Q: The target is the ribonuclease P protein component from Thermicanus: MRIHRLKKSKDFSLTLKRGRSIADSSLVIYYKKNEESIPFRVGFSVGKKVGKAVERNYYKRILREMMRKYSLRIKNGYDLVIIARVGVREKGYQEIENSLLKLLKKASLLKGDFMV

The starting binder is a nanobody: EVQLVESGGGLVQAGGSLGLSCSASGLTFSANIMGWYRQAPGKQREFVARIFSGGSTNYADTVKGRFTISRDNAKNTVYLQMNSLKPEDTAVYYCSSQDSAGRFYWGQGTLVTVSS

In silico complex, binder last:
Amino acid sequence: MRIHRLKKSKDFSLTLKRGRSIADSSLVIYYKKNEESIPFRVGFSVGKKVGKAVERNYYKRILREMMRKYSLRIKNGYDLVIIARVGVREKGYQEIENSLLKLLKKASLLKGDFMV
Amino acid sequence: EVQLVESGGGLVQAGGSLGLSCSASGLTFSANIMGWYRQAPGKQREFVARIFSGGSTNYADTVKGRFTISRDNAKNTVYLQMNSLKPEDTAVYYCSSQDSAGRFYWGQGTLVTVSS
Repeated sequence: MRIHRLKKSKDFSLTLKRGRSIADSSLVIYYKKNEESIPFRVGFSVGKKVGKAVERNYYKRILREMMRKYSLRIKNGYDLVIIARVGVREKGYQEIENSLLKLLKKASLLKGDFMV
Repeated sequence: EVQLVESGGGLVQAGGSLGLSCSASGLTFSANIMGWYRQAPGKQREFVARIFSGGSTNYADTVKGRFTISRDNAKNTVYLQMNSLKPEDTAVYYCSSQDSAGRFYWGQGTLVTVSS
């Protein structure tokens, strides 16, 4: 399933400025309701303290792949921005994936009972 | 055909040291992210360390300052030097490789037992 990216810097910025947020040591998710976002739209960012370009590109790529993997389980009608924080450096792939799912659940961004 | 073969596991007393190595074949070693994961009995596989193609390293918080990952691209080998070992480090240690497509490859594992 292809994911729809937040393409315009304005939409990305509005999600950060006007959206709600939830975080743990590894990730921040910003989300803002937008009924026209069907399917949902998502942008990705990696904090500069996470590492150099090779490291940051790795984390951006794996987060994009995870969001694609779970795309059918995520509520539509939202614009999301997923930010990797420095804590990802201490985490393996599955730990980062679990963090993403836990935060999506806490933000009520998962459809139905997909958490089980 | 990708093959990753770990060696160096064994029994060691708490406070001791062990060096693990992993020989790789069938892949573009210098371009891949190499790493170590471990699995204790009854637990999920957990991240230990990774080393990027450019030489940057990441470590799980539980092993920082005690473990050192390194690579020798000429020998297609990744190493894990483990110092100040604790009983909770007891696990099967797996070598990992992640290619540019995000695909993971795993070795067969080598057992490390740390006795008190």

Where do they meet?

A: On a mostly helical patch of the target. All structures and outcomes here are computational predictions, not measurements. Numbering runs sequentially along each chain rather than by an antibody scheme.

Binder I33, F52 and Q98 gather around target Y58, while F52 and S56 meet target E55. Binder R50 and N58 hydrogen-bond to target Y59. Framework residues Y37, F47, D61 and K64 cover the target's E90 to G92 stretch, and binder F104 rests against target Y93.

Q: Is T57N/F104G an improvement over the start?

A: No, it is a predicted step backward. Binder position 57 only grazes target R89 with either residue. Glycine at 104 removes the ring lying against target Y93, which probably outweighs new packing between binder R50 and target Y58, though neither substitution is tested alone.

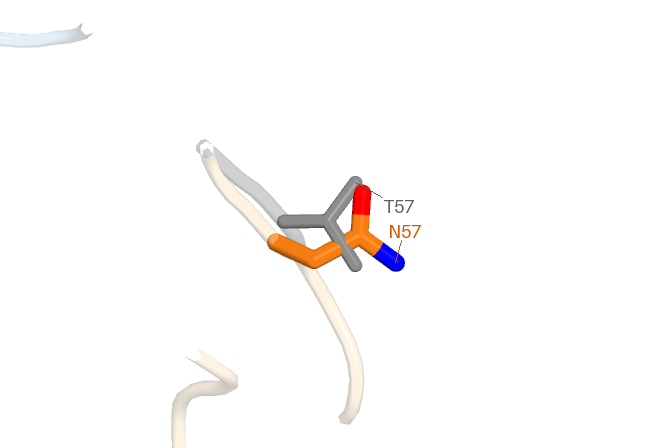
T57N, with no target residue near enough to draw; close-ups show the old side chain in gray, the new in orange and target residues in blue. In every panel, a dashed line is a polar contact in that particular model; some don't hold up in repeat predictions, and the text doesn't count them.

Q: After F52Y/F104Q, does the binder attach better?

A: No, it is predicted to attach far less well. Binder F52 lies against target E55 and Y58, and F104 against target Y93, but the variant has no reliable placement. An added hydroxyl at 52, a lost ring at 104, or both could be responsible.

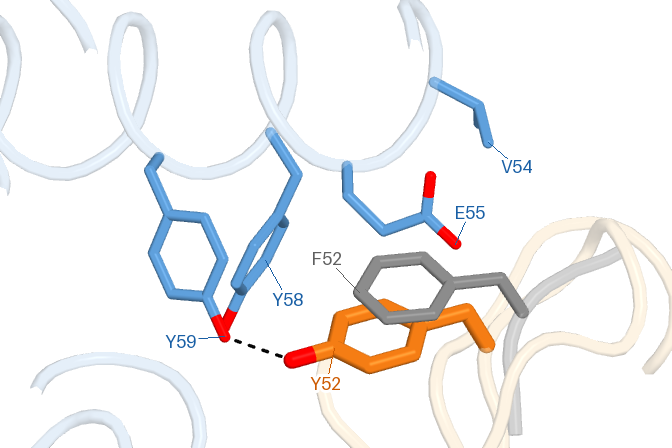
F52Y with target V54, E55, Y58 and Y59.

Q: Which direction does binding move with S56R?

A: Sharply downward, in the prediction. This CDR2 serine hydrogen-bonds to target E55. Arginine might seem a natural partner for glutamate, yet no convincing complex forms, perhaps because the long side chain lacks room.

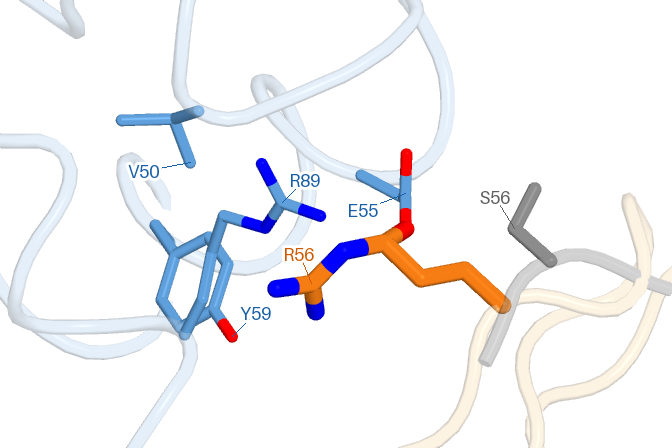
S56R with target V50, E55, Y59 and R89.

Q: Does S53D strengthen binding?

A: No, predicted binding stays about the same. Serine and aspartate both just brush target V54 from CDR2, so the new charge has little to engage. The start remains the working design.

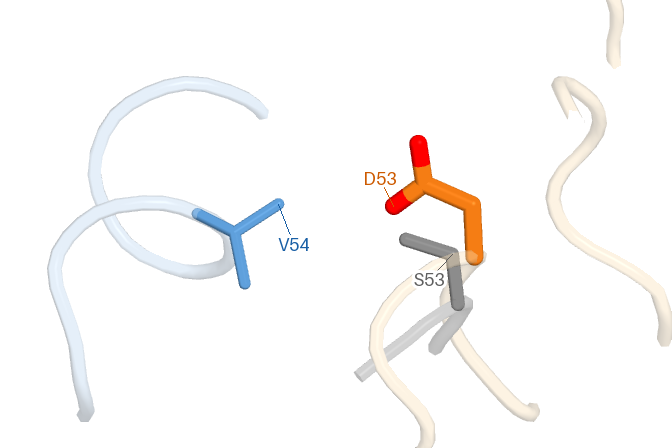
S53D with target V54.

Q: Is Y59H/F104W an improvement?

A: No, it is predicted to be on par. The binder's own position 59 skims target R89 and E90 either way. Tryptophan at 104, though larger, only lightly meets target Y58 and Y93. Binder Y37 and Q98 also stop packing against target G92 and Y58, respectively, without an evident net cost.

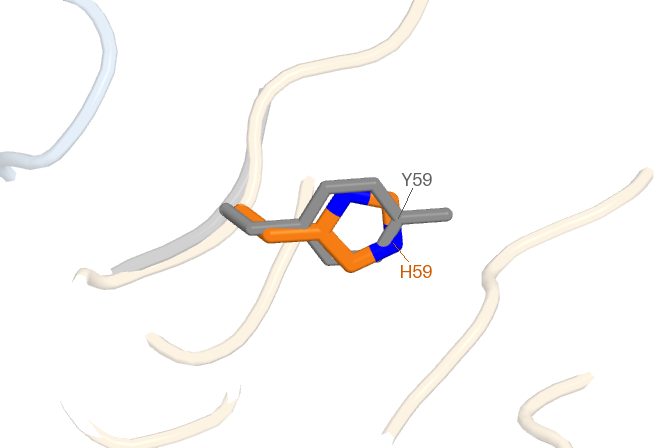
Binder Y59H, with no target residue near enough to draw.

Q: Does the binder attach better after R50T/Y59H?

A: No, its modelled attachment is far poorer, with no dependable pose. Binder R50 hydrogen-bonds to target Y59 and the backbone of target K91, a reach threonine lacks. That is the likelier cause, since binder Y59 is peripheral and the previous round tolerates histidine there.

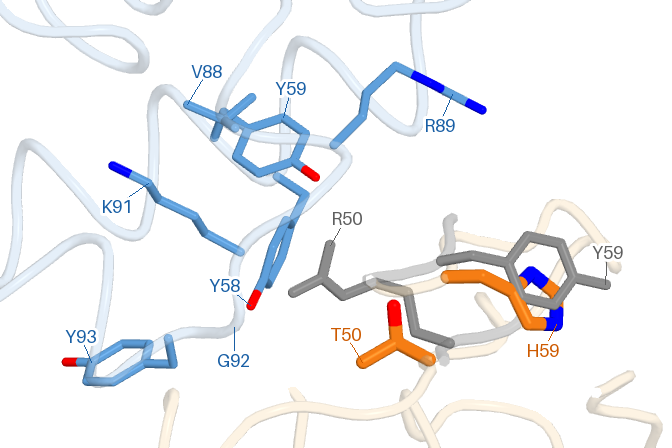
R50T/Y59H with target Y58, Y59, V88, R89, K91, G92 and Y93.

Q: Which way does binding go with F52N/S53M?

A: Downward, as computed, and the pose changes. Binder N52 hydrogen-bonds to target E55, Y59 and the R89 backbone. Position 53, formerly at the margin, takes over F52's packing against target E55 and Y58. The new contacts apparently do not make up for the original fit.

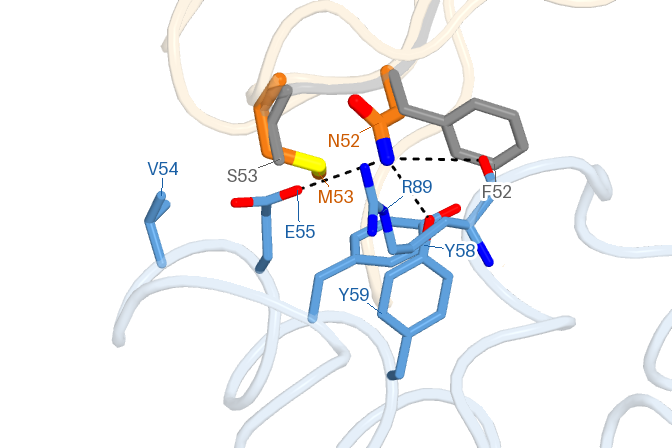
F52N/S53M with target V54, E55, Y58, Y59 and R89, the old binder laid onto the new pose.

Q: Does I33V/D99G strengthen binding?

A: Yes, it strengthens predicted binding. The smaller valine in CDR1 still sits against target Y58. In CDR3, D99 hardly reaches target R61, whereas G99 hydrogen-bonds to it through the backbone. Binder F52 also gains packing against target V54. Smaller residues may let the loops settle closer, but neither substitution can take sole credit. This becomes the working design.

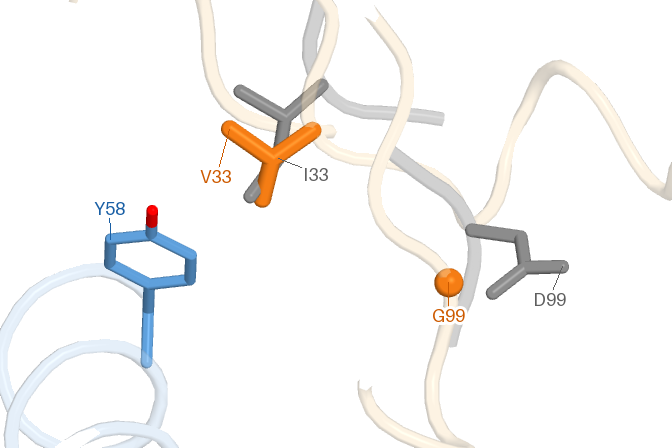
I33V/D99G with target Y58.

Q: Is R103K an improvement over that working design?

A: No, the prediction puts it on par. This CDR3 position keeps its positive charge and makes no lasting target contact with either residue.

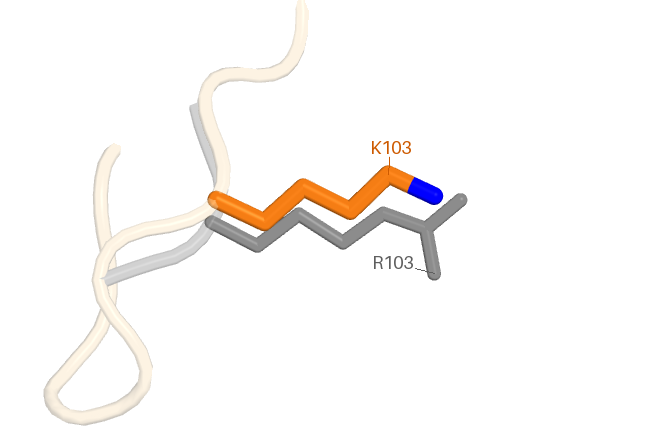
R103K, with no target residue near enough to draw.

Q: With N58W, does the binder attach better?

A: No, it is expected to attach much less well. Binder N58 in CDR2 hydrogen-bonds to target Y59 and fits against target R89. Tryptophan yields no trustworthy pose, suggesting that a bulky ring cannot stand in for the compact amide.

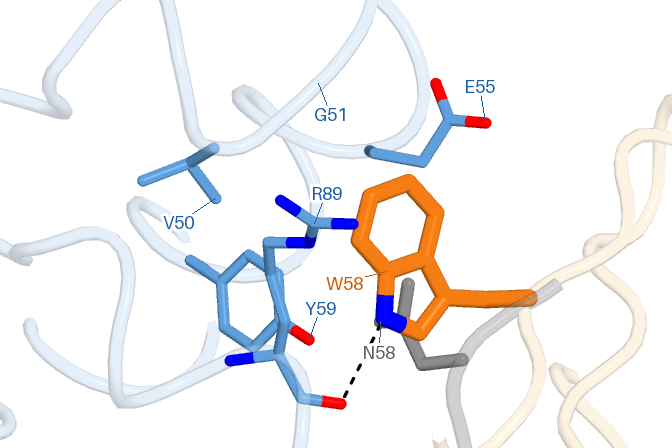
N58W with target V50, G51, E55, Y59 and R89.

Q: Where does F29V/V33I move binding?

A: Steeply downward, by prediction. The contacts do not explain it: binder position 33 still meets target Y58, and position 29 has no steady target contact before or after. F29 may support the shape of CDR1 from within, but its effect cannot be separated from the return of isoleucine.

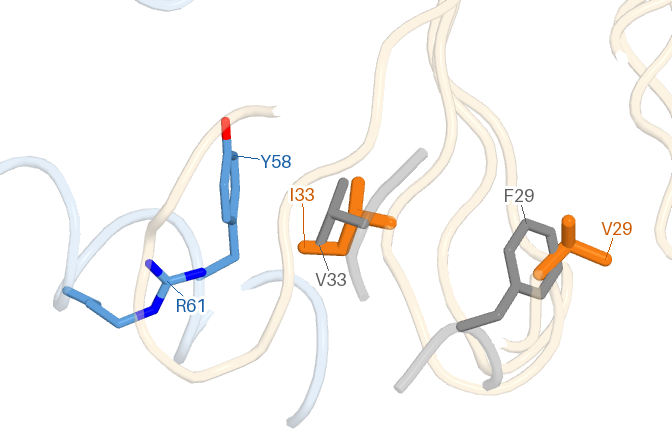
F29V/V33I with target Y58 and R61.

Q: Does N58I/G99T strengthen binding?

A: No, computed binding gets far weaker, and the binder has no clear placement. Isoleucine cannot make N58's side-chain hydrogen bond to target Y59. Threonine may also disfavor the backbone shape that lets G99 bond to target R61. Either could contribute.

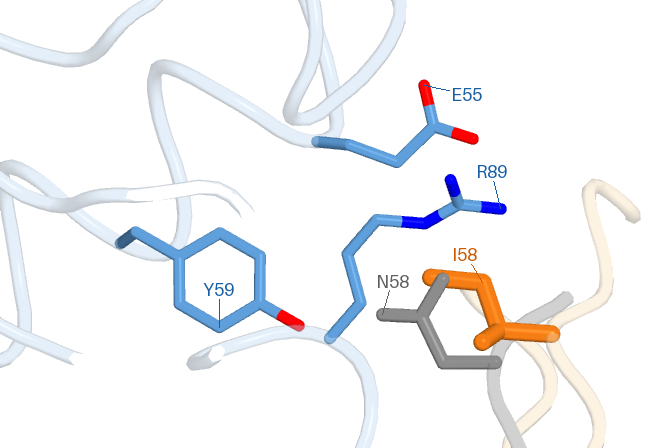
N58I with target E55, Y59 and R89.

Q: Is F52L an improvement?

A: No, it is a large predicted step backward. In the working design, binder F52 nestles among target V54, E55, Y58 and Y59. Leucine is hydrophobic too, yet gives no reliable complex, which suggests that the broad, flat ring matters.

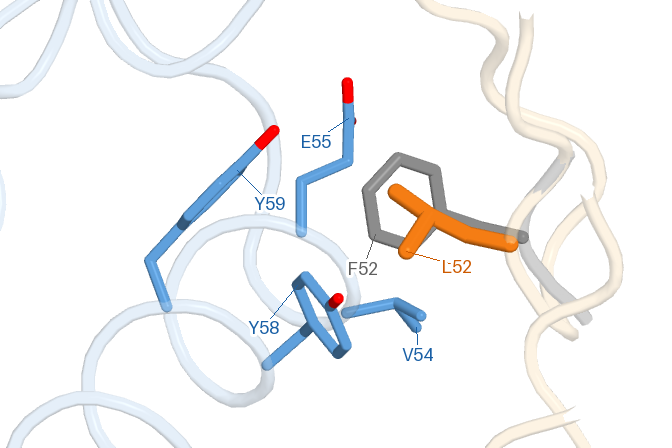
F52L laid onto the earlier design's pose, with target V54, E55, Y58 and Y59.

Q: After R50M/F104L, does the binder attach better than before?

A: No, far less well in the prediction, with no settled pose. Methionine is long but cannot reproduce R50's hydrogen bonds to target Y59 and the K91 backbone, and leucine replaces the ring against target Y93. Both rounds that replace R50 fare badly, though each includes another substitution.

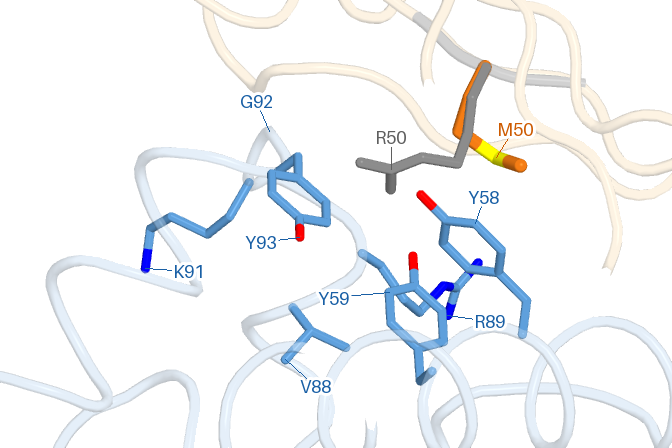
R50M laid onto the earlier design's pose, with target Y58, Y59, V88, R89, K91, G92 and Y93.

Q: Which direction does binding move with Q98E/S100P?

A: Nowhere; predicted binding stays flat. Binder E98 keeps glutamine's hydrogen bond and packing with target Y58 and adds a salt bridge to target R61, which position 100 only skims as serine or proline. The cost of drawing charges out of water may cancel the bridge's benefit. Neither substitution is kept.

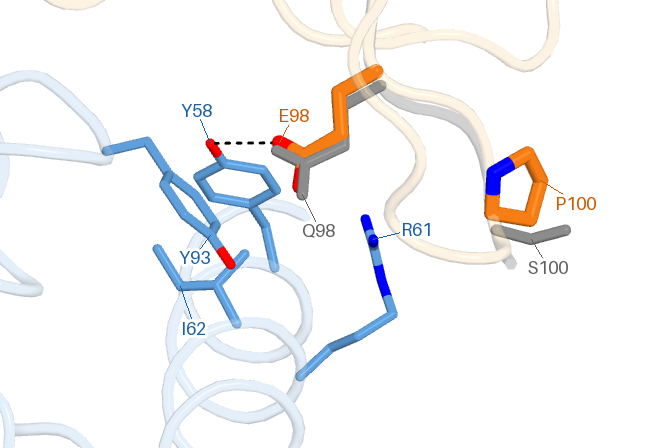
Q98E/S100P with target Y58, R61, I62 and Y93.

Q: Does T57A strengthen binding?

A: Yes, modelled binding is stronger, and T57A joins the working design. Threonine in CDR2 only grazes target R89 and alanine makes no steady contact, so the contacts leave the gain unexplained.

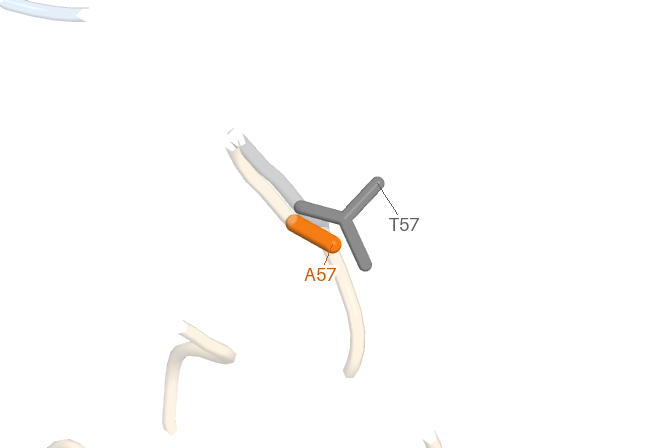
T57A, with no target residue near enough to draw.

Q: Is G54S/G99H an improvement over the working design?

A: Yes, a predicted improvement, and both are kept. Binder S54 in CDR2 packs against target V54, where glycine has no steady contact. G99 by now only brushes target R61, and H99 has no lasting target partner. Nearby, binder A101 gains packing against target R61 and I62, as does binder S56 against target E55. Binder R50 loses its packing against target Y58, and S100 its backbone hydrogen bond to target R61. The loops seem to find a better overall fit, though the credit cannot be divided.

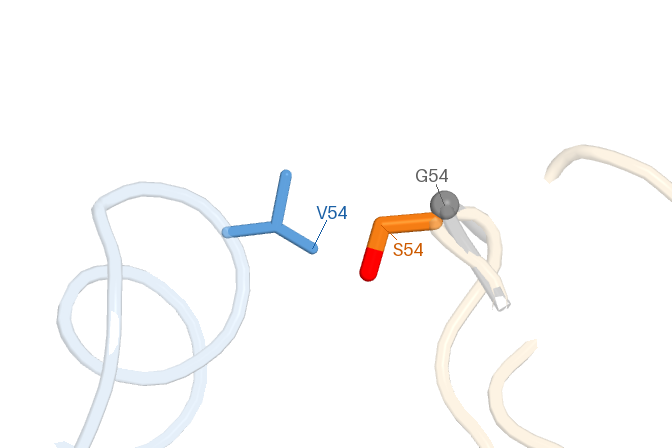
G54S with target V54.

Q: Which design is best overall?

A: The one carrying I33V/G54S/T57A/D99H relative to the start. It is predicted to bind far better, with a confidently modelled interface.

Its sequence is: EVQLVESGGGLVQAGGSLGLSCSASGLTFSANVMGWYRQAPGKQREFVARIFSSGSANYADTVKGRFTISRDNAKNTVYLQMNSLKPEDTAVYYCSSQHSAGRFYWGQGTLVTVSS

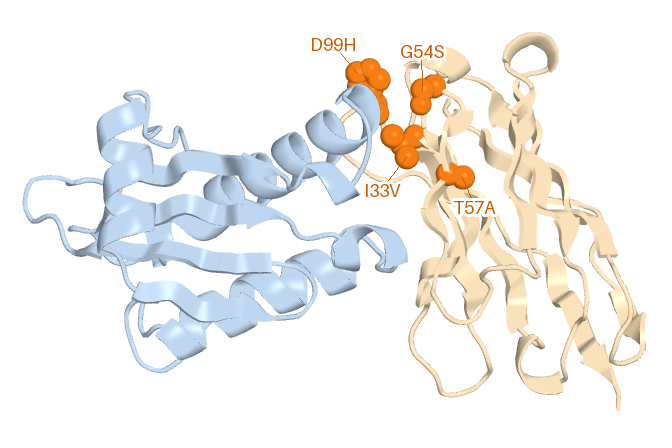
The whole final complex, with the target in pale blue, the binder in pale orange and side chains that differ from the start as orange spheres.

Q: What does this target want from a binder?

A: The predictions favor a CDR2 fitted closely around target V54, E55, Y58 and Y59. That means phenylalanine at binder position 52, a small serine at 56, and asparagine at 58, which finally hydrogen-bonds to target E55 as well as Y59. Arginine at 50 appears important for reaching target Y59 and the K91 backbone.

Around that core, the favored design sets V33 and Q98 against target Y58, S54 against target V54, A101 against target R61 and I62, and F104 against target Y93, with alanine at 57. Framework Y37 and F47 cover the target's E90 to Y93 stretch, and binder K64 forms a salt bridge with target E90, though no round tests those positions.

The predictions argue against arginine at binder 56, tryptophan at 58 and loss of the ring at 52. Less directly, paired substitutions caution against replacing R50 or F29, or removing the aromatic side chain at 104. An extra hydrogen bond or salt bridge does not ensure a gain: the predicted improvements come from changes around the core that leave its key side chains in place.